Biochemist: Which surface does this minibinder cover on the CRAL-TRIO domain of human protein prune homolog 2?

The target is: DMKVIEPYRRVISHGGYYGDGLNAIIVFAACFLPDSSRADYHYVMENLFLYVISTLELMVAEDYMIVYLNGATPRRRMPGLGWMKKCYQMIDRRLRKNLKSFIIVHPSWFIRTILAVTRPFISSKFSSKIKYVNSLSELSGLIPMDCIHIPESIIKLDEELR

The starting binder is: DFMDELLDFLFKELEGADTMAGYVKAFKRIVKFLERKGVSKKKLKEFRKNYLKQFLKFAENGDFEEDPDDFEGVRIYQDEDGNWIMEVIDKNQ

The two are predicted to dock like this:
Amino acid sequence: DMKVIEPYRRVISHGGYYGDGLNAIIVFAACFLPDSSRADYHYVMENLFLYVISTLELMVAEDYMIVYLNGATPRRRMPGLGWMKKCYQMIDRRLRKNLKSFIIVHPSWFIRTILAVTRPFISSKFSSKIKYVNSLSELSGLIPMDCIHIPESIIKLDEELR
Amino acid sequence: DFMDELLDFLFKELEGADTMAGYVKAFKRIVKFLERKGVSKKKLKEFRKNYLKQFLKFAENGDFEEDPDDFEGVRIYQDEDGNWIMEVIDKNQ
């Protein structure tokens, strides 16, 4: 149902290309996720899941990277474990192999702790793809930024963390 | 499976763990969970090192409010390779 997820479509977007022009940059902005306090939260998240998975499958033909914009994201907008489990179960082997980098921007202590705990239990190959950046300036040193839309709340956060 | 159970557990235990006491309490509970699941000694050592690194960074940045009463029951030390380790001290009687 596209009407119910229309306000949240910005959660995933194409951020242009890197390298020789065939490697997609996929931007995921957690701050655009629905708030768990919504009465229809479960229904919205079910439809959003289908949108995110199908969008990722359309965007990715070759190797790709994910820029995960974690900043300005309250805990109540982080997806529940049921939703994350469904995403994991629906992502096929090709999409996992083609992922070359997973950059987390403005990582919270919550996300850093989850990754720290889980790191010994995931493959070293996948673990080595995960990178943290603490500023948009640092991010710009890693990828071209010209096609990447950064939400205003994240720009303000980035300025405050100086 | 194991990762599903681990993630469910982590989300629950880290909710509201934004004080030094809360972070240390979560550490103790996560260690017990991993031990209960039969996690190897090597992976437990790596977990303790990783967790301490994050704890120290958050404490240094002023992310935690106060010195917690629950610091008892853990110790922080360097192992023979120079890595800082956070370890649960068993206080069972």

Structural biologist: A largely hydrophobic, mostly helical stretch from target Trp109 to Phe121, plus a patch around Leu81 and Lys85. These structures and binding effects are model predictions, so experiments might show something else.

Biochemist: What happens with p.Phe11Ile + p.Ala17Phe + p.Val39His in the binder?

Structural biologist: This step is predicted to impair binding severely. Originally, Phe11 in helix 1 lies against target Leu81, Met84, Phe110 and Ile114, while in the loops Ala17 grazes target Trp109 and Val39 meets Phe121. The variant cannot be placed reliably, so contacts cannot single out a cause. The start remains the working design.

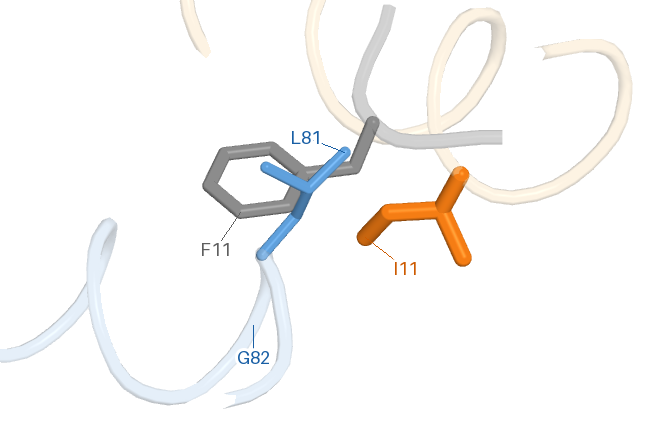
The p.Phe11Ile site, with the old binder overlaid on the new pose, the old side chain gray, the new orange, and target Leu81 and Gly82 blue. Dashes in these pictures mark polar contacts in a single prediction; the text follows the consensus of the predictions, so the two can differ.

Biochemist: And p.Phe58Met, in helix 3?

Structural biologist: It is predicted to be helpful and joins the working design. Phenylalanine touches target Trp109 and Arg112, whereas methionine keeps only Trp109. Its flexible chain may fit the tryptophan ring more comfortably, though contacts alone don't explain the gain.

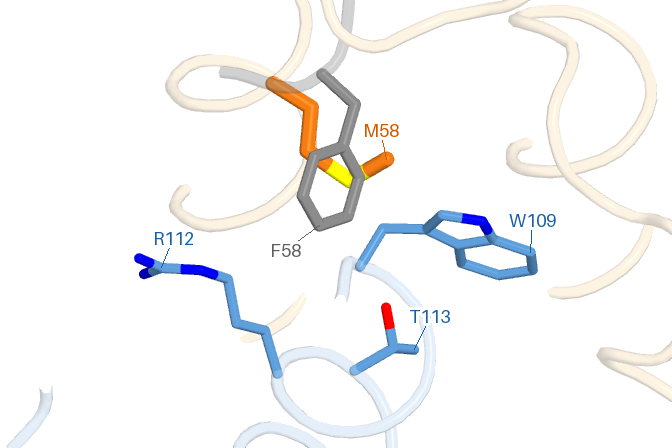
The p.Phe58Met substitution beside target Trp109, Arg112 and Thr113.

Biochemist: What about p.Leu10Val + p.Tyr51Ser + p.Gln54His?

Structural biologist: That variant is less likely to bind, by the model, and is dropped. In helix 3, His54 adds contact with target Ala116 and a hydrogen bond to Thr113. However, Ser51 loses Thr113 and scarcely reaches Val117, and Val10 in helix 1 loses target Ile114. Shrinking both side chains probably costs more than the histidine supplies.

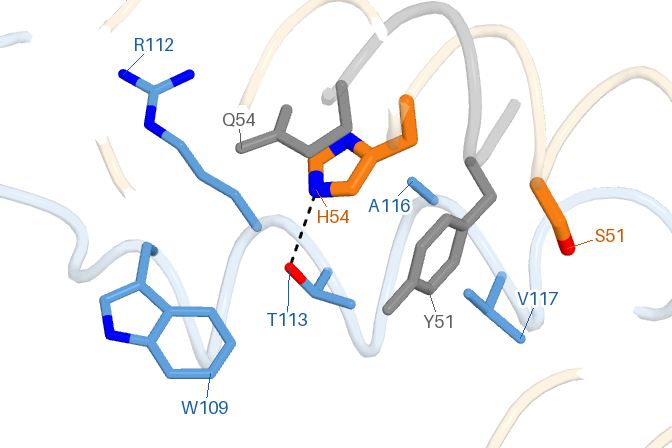
The p.Gln54His and p.Tyr51Ser sites with target Arg112, Thr113, Ala116 and Val117.

Biochemist: How does p.Glu15Trp fare, in the loop after helix 1?

Structural biologist: It is predicted to be harmful, so Glu15 stays. Glutamate only brushes target Arg75 and Phe110; tryptophan rests against both and Met78, and its backbone hydrogen-bonds to Arg75. Yet binder Asp4, Asp8 and Leu10 lose packing, suggesting that the bulky ring displaces helix 1.

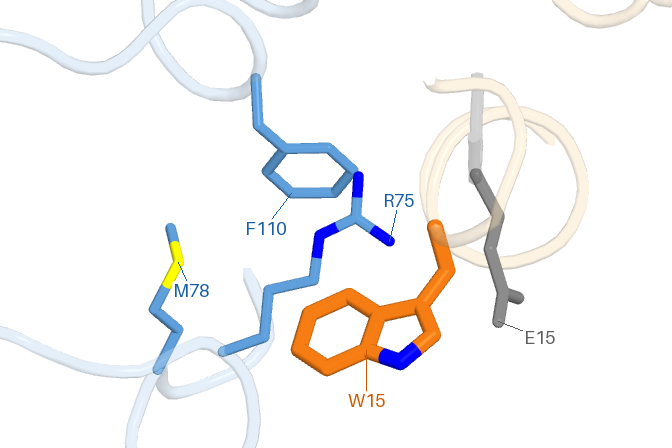
The p.Glu15Trp substitution near target Arg75, Met78 and Phe110.

Biochemist: What does p.Leu6Tyr + p.Tyr23Phe do?

Structural biologist: The pair is predicted to improve binding and is carried forward. In helix 1, Leu6 meets only target Phe121; tyrosine also covers Val117 and Thr118 and hydrogen-bonds to the Val117 backbone. In helix 2, Phe23 stays against target Trp109 and Thr113 but gives up the hydrogen bond to Thr113, which now bonds to binder Gln54. Tyrosine's reach may explain the gain, but neither substitution is isolated.

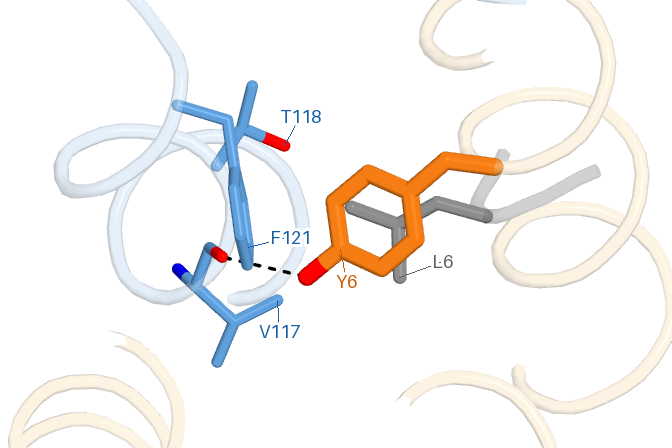
The p.Leu6Tyr site with target Val117, Thr118 and Phe121.

Biochemist: And p.Glu46Ile, in helix 3?

Structural biologist: It is predicted to be harmless, without benefit, and isn't kept. Either side chain touches target Pro120, so extra hydrophobicity seems to offer little here.

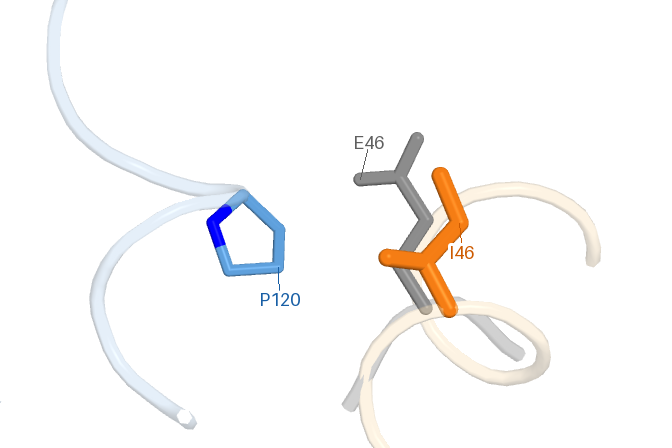
The p.Glu46Ile substitution beside target Pro120.

Biochemist: What about p.Tyr51Trp, further along that helix?

Structural biologist: The model makes binding less likely, so Tyr51 remains. Both rings rest on target Val117. Despite new polar contacts elsewhere, binder Tyr6 loses its packing against Val117, and Asp18 and Phe23 lose target Trp109. The larger ring may unsettle its neighbours.

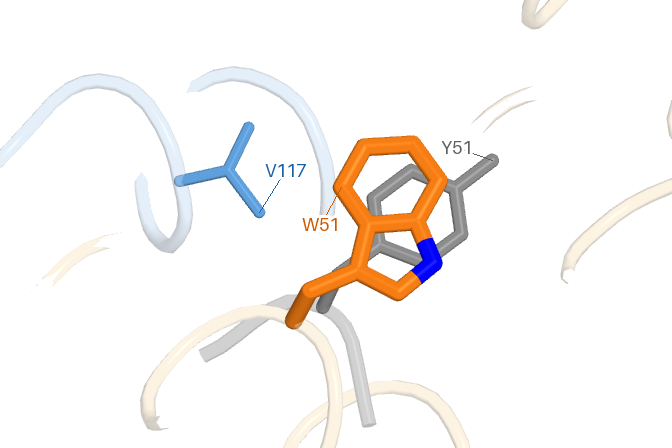
The p.Tyr51Trp site with target Val117.

Biochemist: How does p.Tyr6Phe + p.Glu15Gln + p.Met58Asn compare?

Structural biologist: It is predicted to be very harmful and is discarded. Lacking the hydroxyl, Phe6 loses the backbone hydrogen bond and retains only target Phe121. Gln15 gains hydrogen bonds with target Arg75, and Asn58, still against Trp109, gains one with Thr113. These apparently fail to compensate, though any of the three substitutions could contribute to the decline.

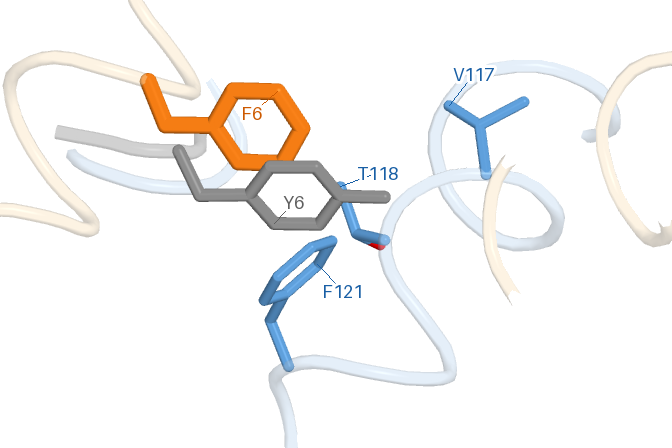
The p.Tyr6Phe substitution near target Val117, Thr118 and Phe121.

Biochemist: And p.Lys43Tyr, in helix 3?

Structural biologist: Predicted binding is about the same, and Lys43 stays. Lysine touches target Phe121 and hydrogen-bonds to the Pro120 backbone; tyrosine lies against both without that bond. It looks like an even trade.

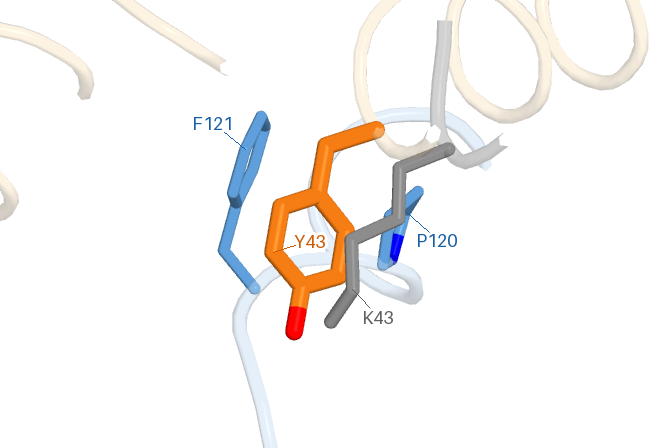
The p.Lys43Tyr site with target Pro120 and Phe121.

Biochemist: What comes of p.Phe11Glu + p.Gln54Val + p.Lys57Glu?

Structural biologist: This step is predicted to improve binding and gives the new working design. Phe11, by now against target Pro79, Gly80 and Phe110, yields to a glutamate that touches Leu81 and hydrogen-bonds to its backbone. Val54 keeps target Thr113, without the hydrogen bond, and loses Arg112. In helix 3, Lys57 has no stable partner, whereas Glu57 forms a salt bridge with target Arg112. Binder Glu15 also pairs with target Arg75. Better charge matching plausibly helps, but the credit belongs to the set.

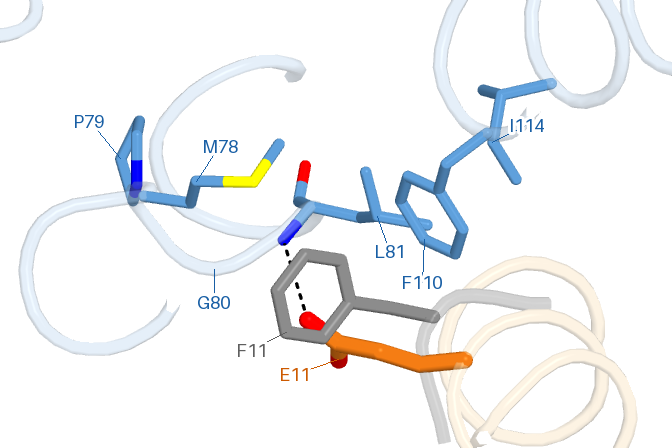
The p.Phe11Glu substitution among target Pro79, Gly80, Leu81 and Phe110.

Biochemist: What about p.Met58Arg?

Structural biologist: The prediction is neutral, so Met58 remains. Arginine also leans on target Trp109, perhaps because both side chains are long and flexible. Salt bridges appear elsewhere, but binder Glu15 loses its own.

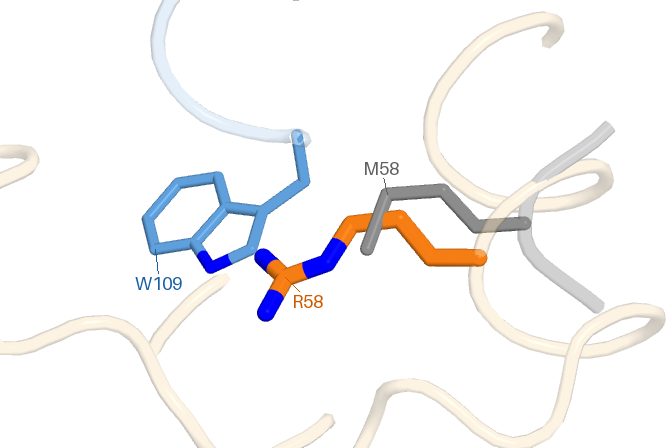
The p.Met58Arg site with target Trp109.

Biochemist: And p.Glu15Ser?

Structural biologist: It is predicted to be harmless but no better, and isn't adopted. Serine gives up the salt bridge to target Arg75 and merely skims Phe110. That bridge may be dispensable, or offset by new contacts from binder Glu57, Asn61 and Asp63 to target Trp109.

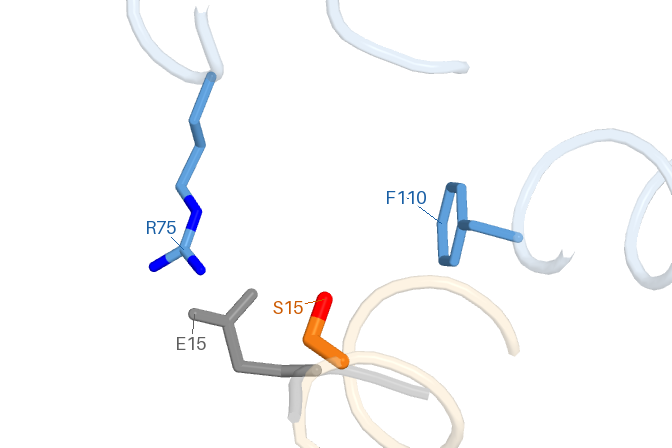
The p.Glu15Ser substitution near target Arg75 and Phe110.

Biochemist: How does p.Glu11Phe + p.Glu46Gln + p.Met58Arg fare?

Structural biologist: It is predicted to impair binding, so the working design stands. Phe11 touches target Leu81, Phe110 and Ile114 but loses the hydrogen bond to the Leu81 backbone. Gln46 and Arg58 keep target Pro120 and Trp109, respectively. Since Arg58 alone is neutral and position 46 tolerates isoleucine, suspicion falls on Phe11, without proof.

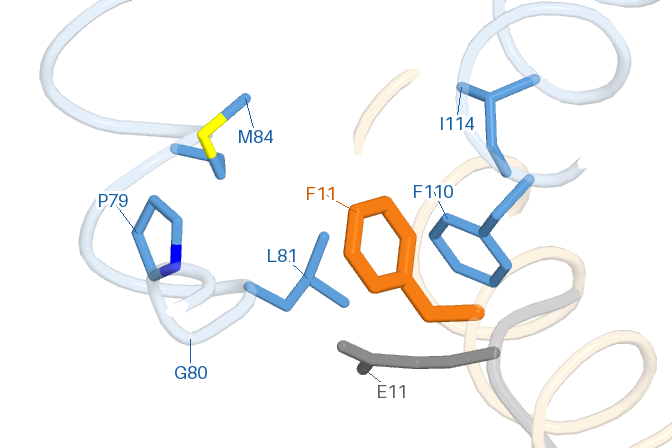
The p.Glu11Phe site with target Leu81, Met84, Phe110 and Ile114.

Biochemist: And p.Tyr6Phe + p.Glu46Gln + p.Glu57Lys?

Structural biologist: By the model, this variant is less likely to bind, and it is set aside. Phe6 keeps target Thr118 and Phe121 but loses Val117 and its hydrogen bond. Lys57 breaks the salt bridge, putting a like charge near target Arg112, while Gln46 still touches Pro120. The lost polar links are the likeliest causes, though their shares cannot be separated.

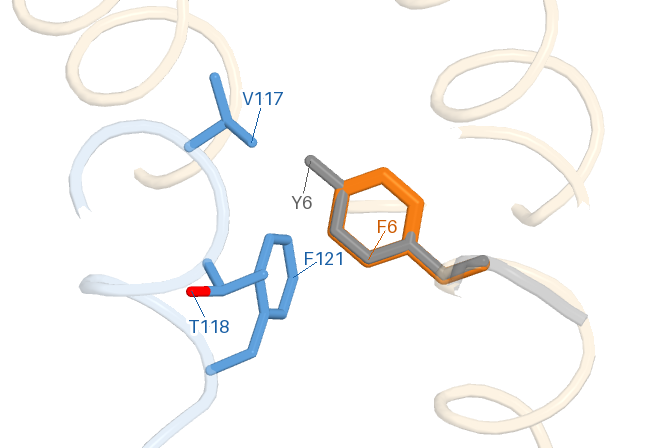
The p.Tyr6Phe substitution beside target Val117, Thr118 and Phe121.

Biochemist: Which design is best overall?

Structural biologist: The one carrying p.Leu6Tyr + p.Phe11Glu + p.Tyr23Phe + p.Gln54Val + p.Lys57Glu + p.Phe58Met. By the model, it is far more likely to bind than the start, and its interface is predicted with confidence.

Its sequence is: DFMDEYLDFLEKELEGADTMAGFVKAFKRIVKFLERKGVSKKKLKEFRKNYLKVFLEMAENGDFEEDPDDFEGVRIYQDEDGNWIMEVIDKNQ

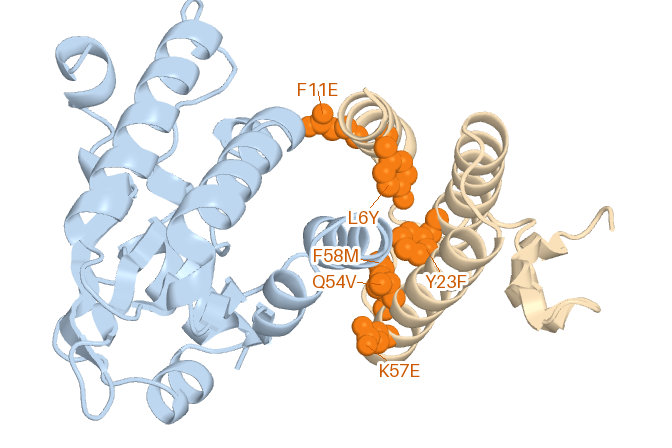
The whole final complex, with the target pale blue, the binder pale orange and side chains differing from the start as orange spheres.

Biochemist: So what does this target want from a binder?

Structural biologist: The predictions favor hydrophobic cover with well-placed polar links. Binder Leu10, Leu14, Phe23, Phe47, Tyr51 and Val54 cover the target helix from Trp109 to Val117, with a long, flexible side chain at 58 against Trp109. They also favor tyrosine at binder position 6 and glutamate at 11, bonding to the target backbone at Val117 and Leu81, and glutamate at 57 facing Arg112, although each arrives alongside other substitutions.

Binder positions 15, 43 and 46 tolerate some variation. The predictions argue against tryptophan at 15 or 51 and, less directly, against shrinking 10 and 51 together, removing the hydroxyl at 6, or placing a positive charge at 57.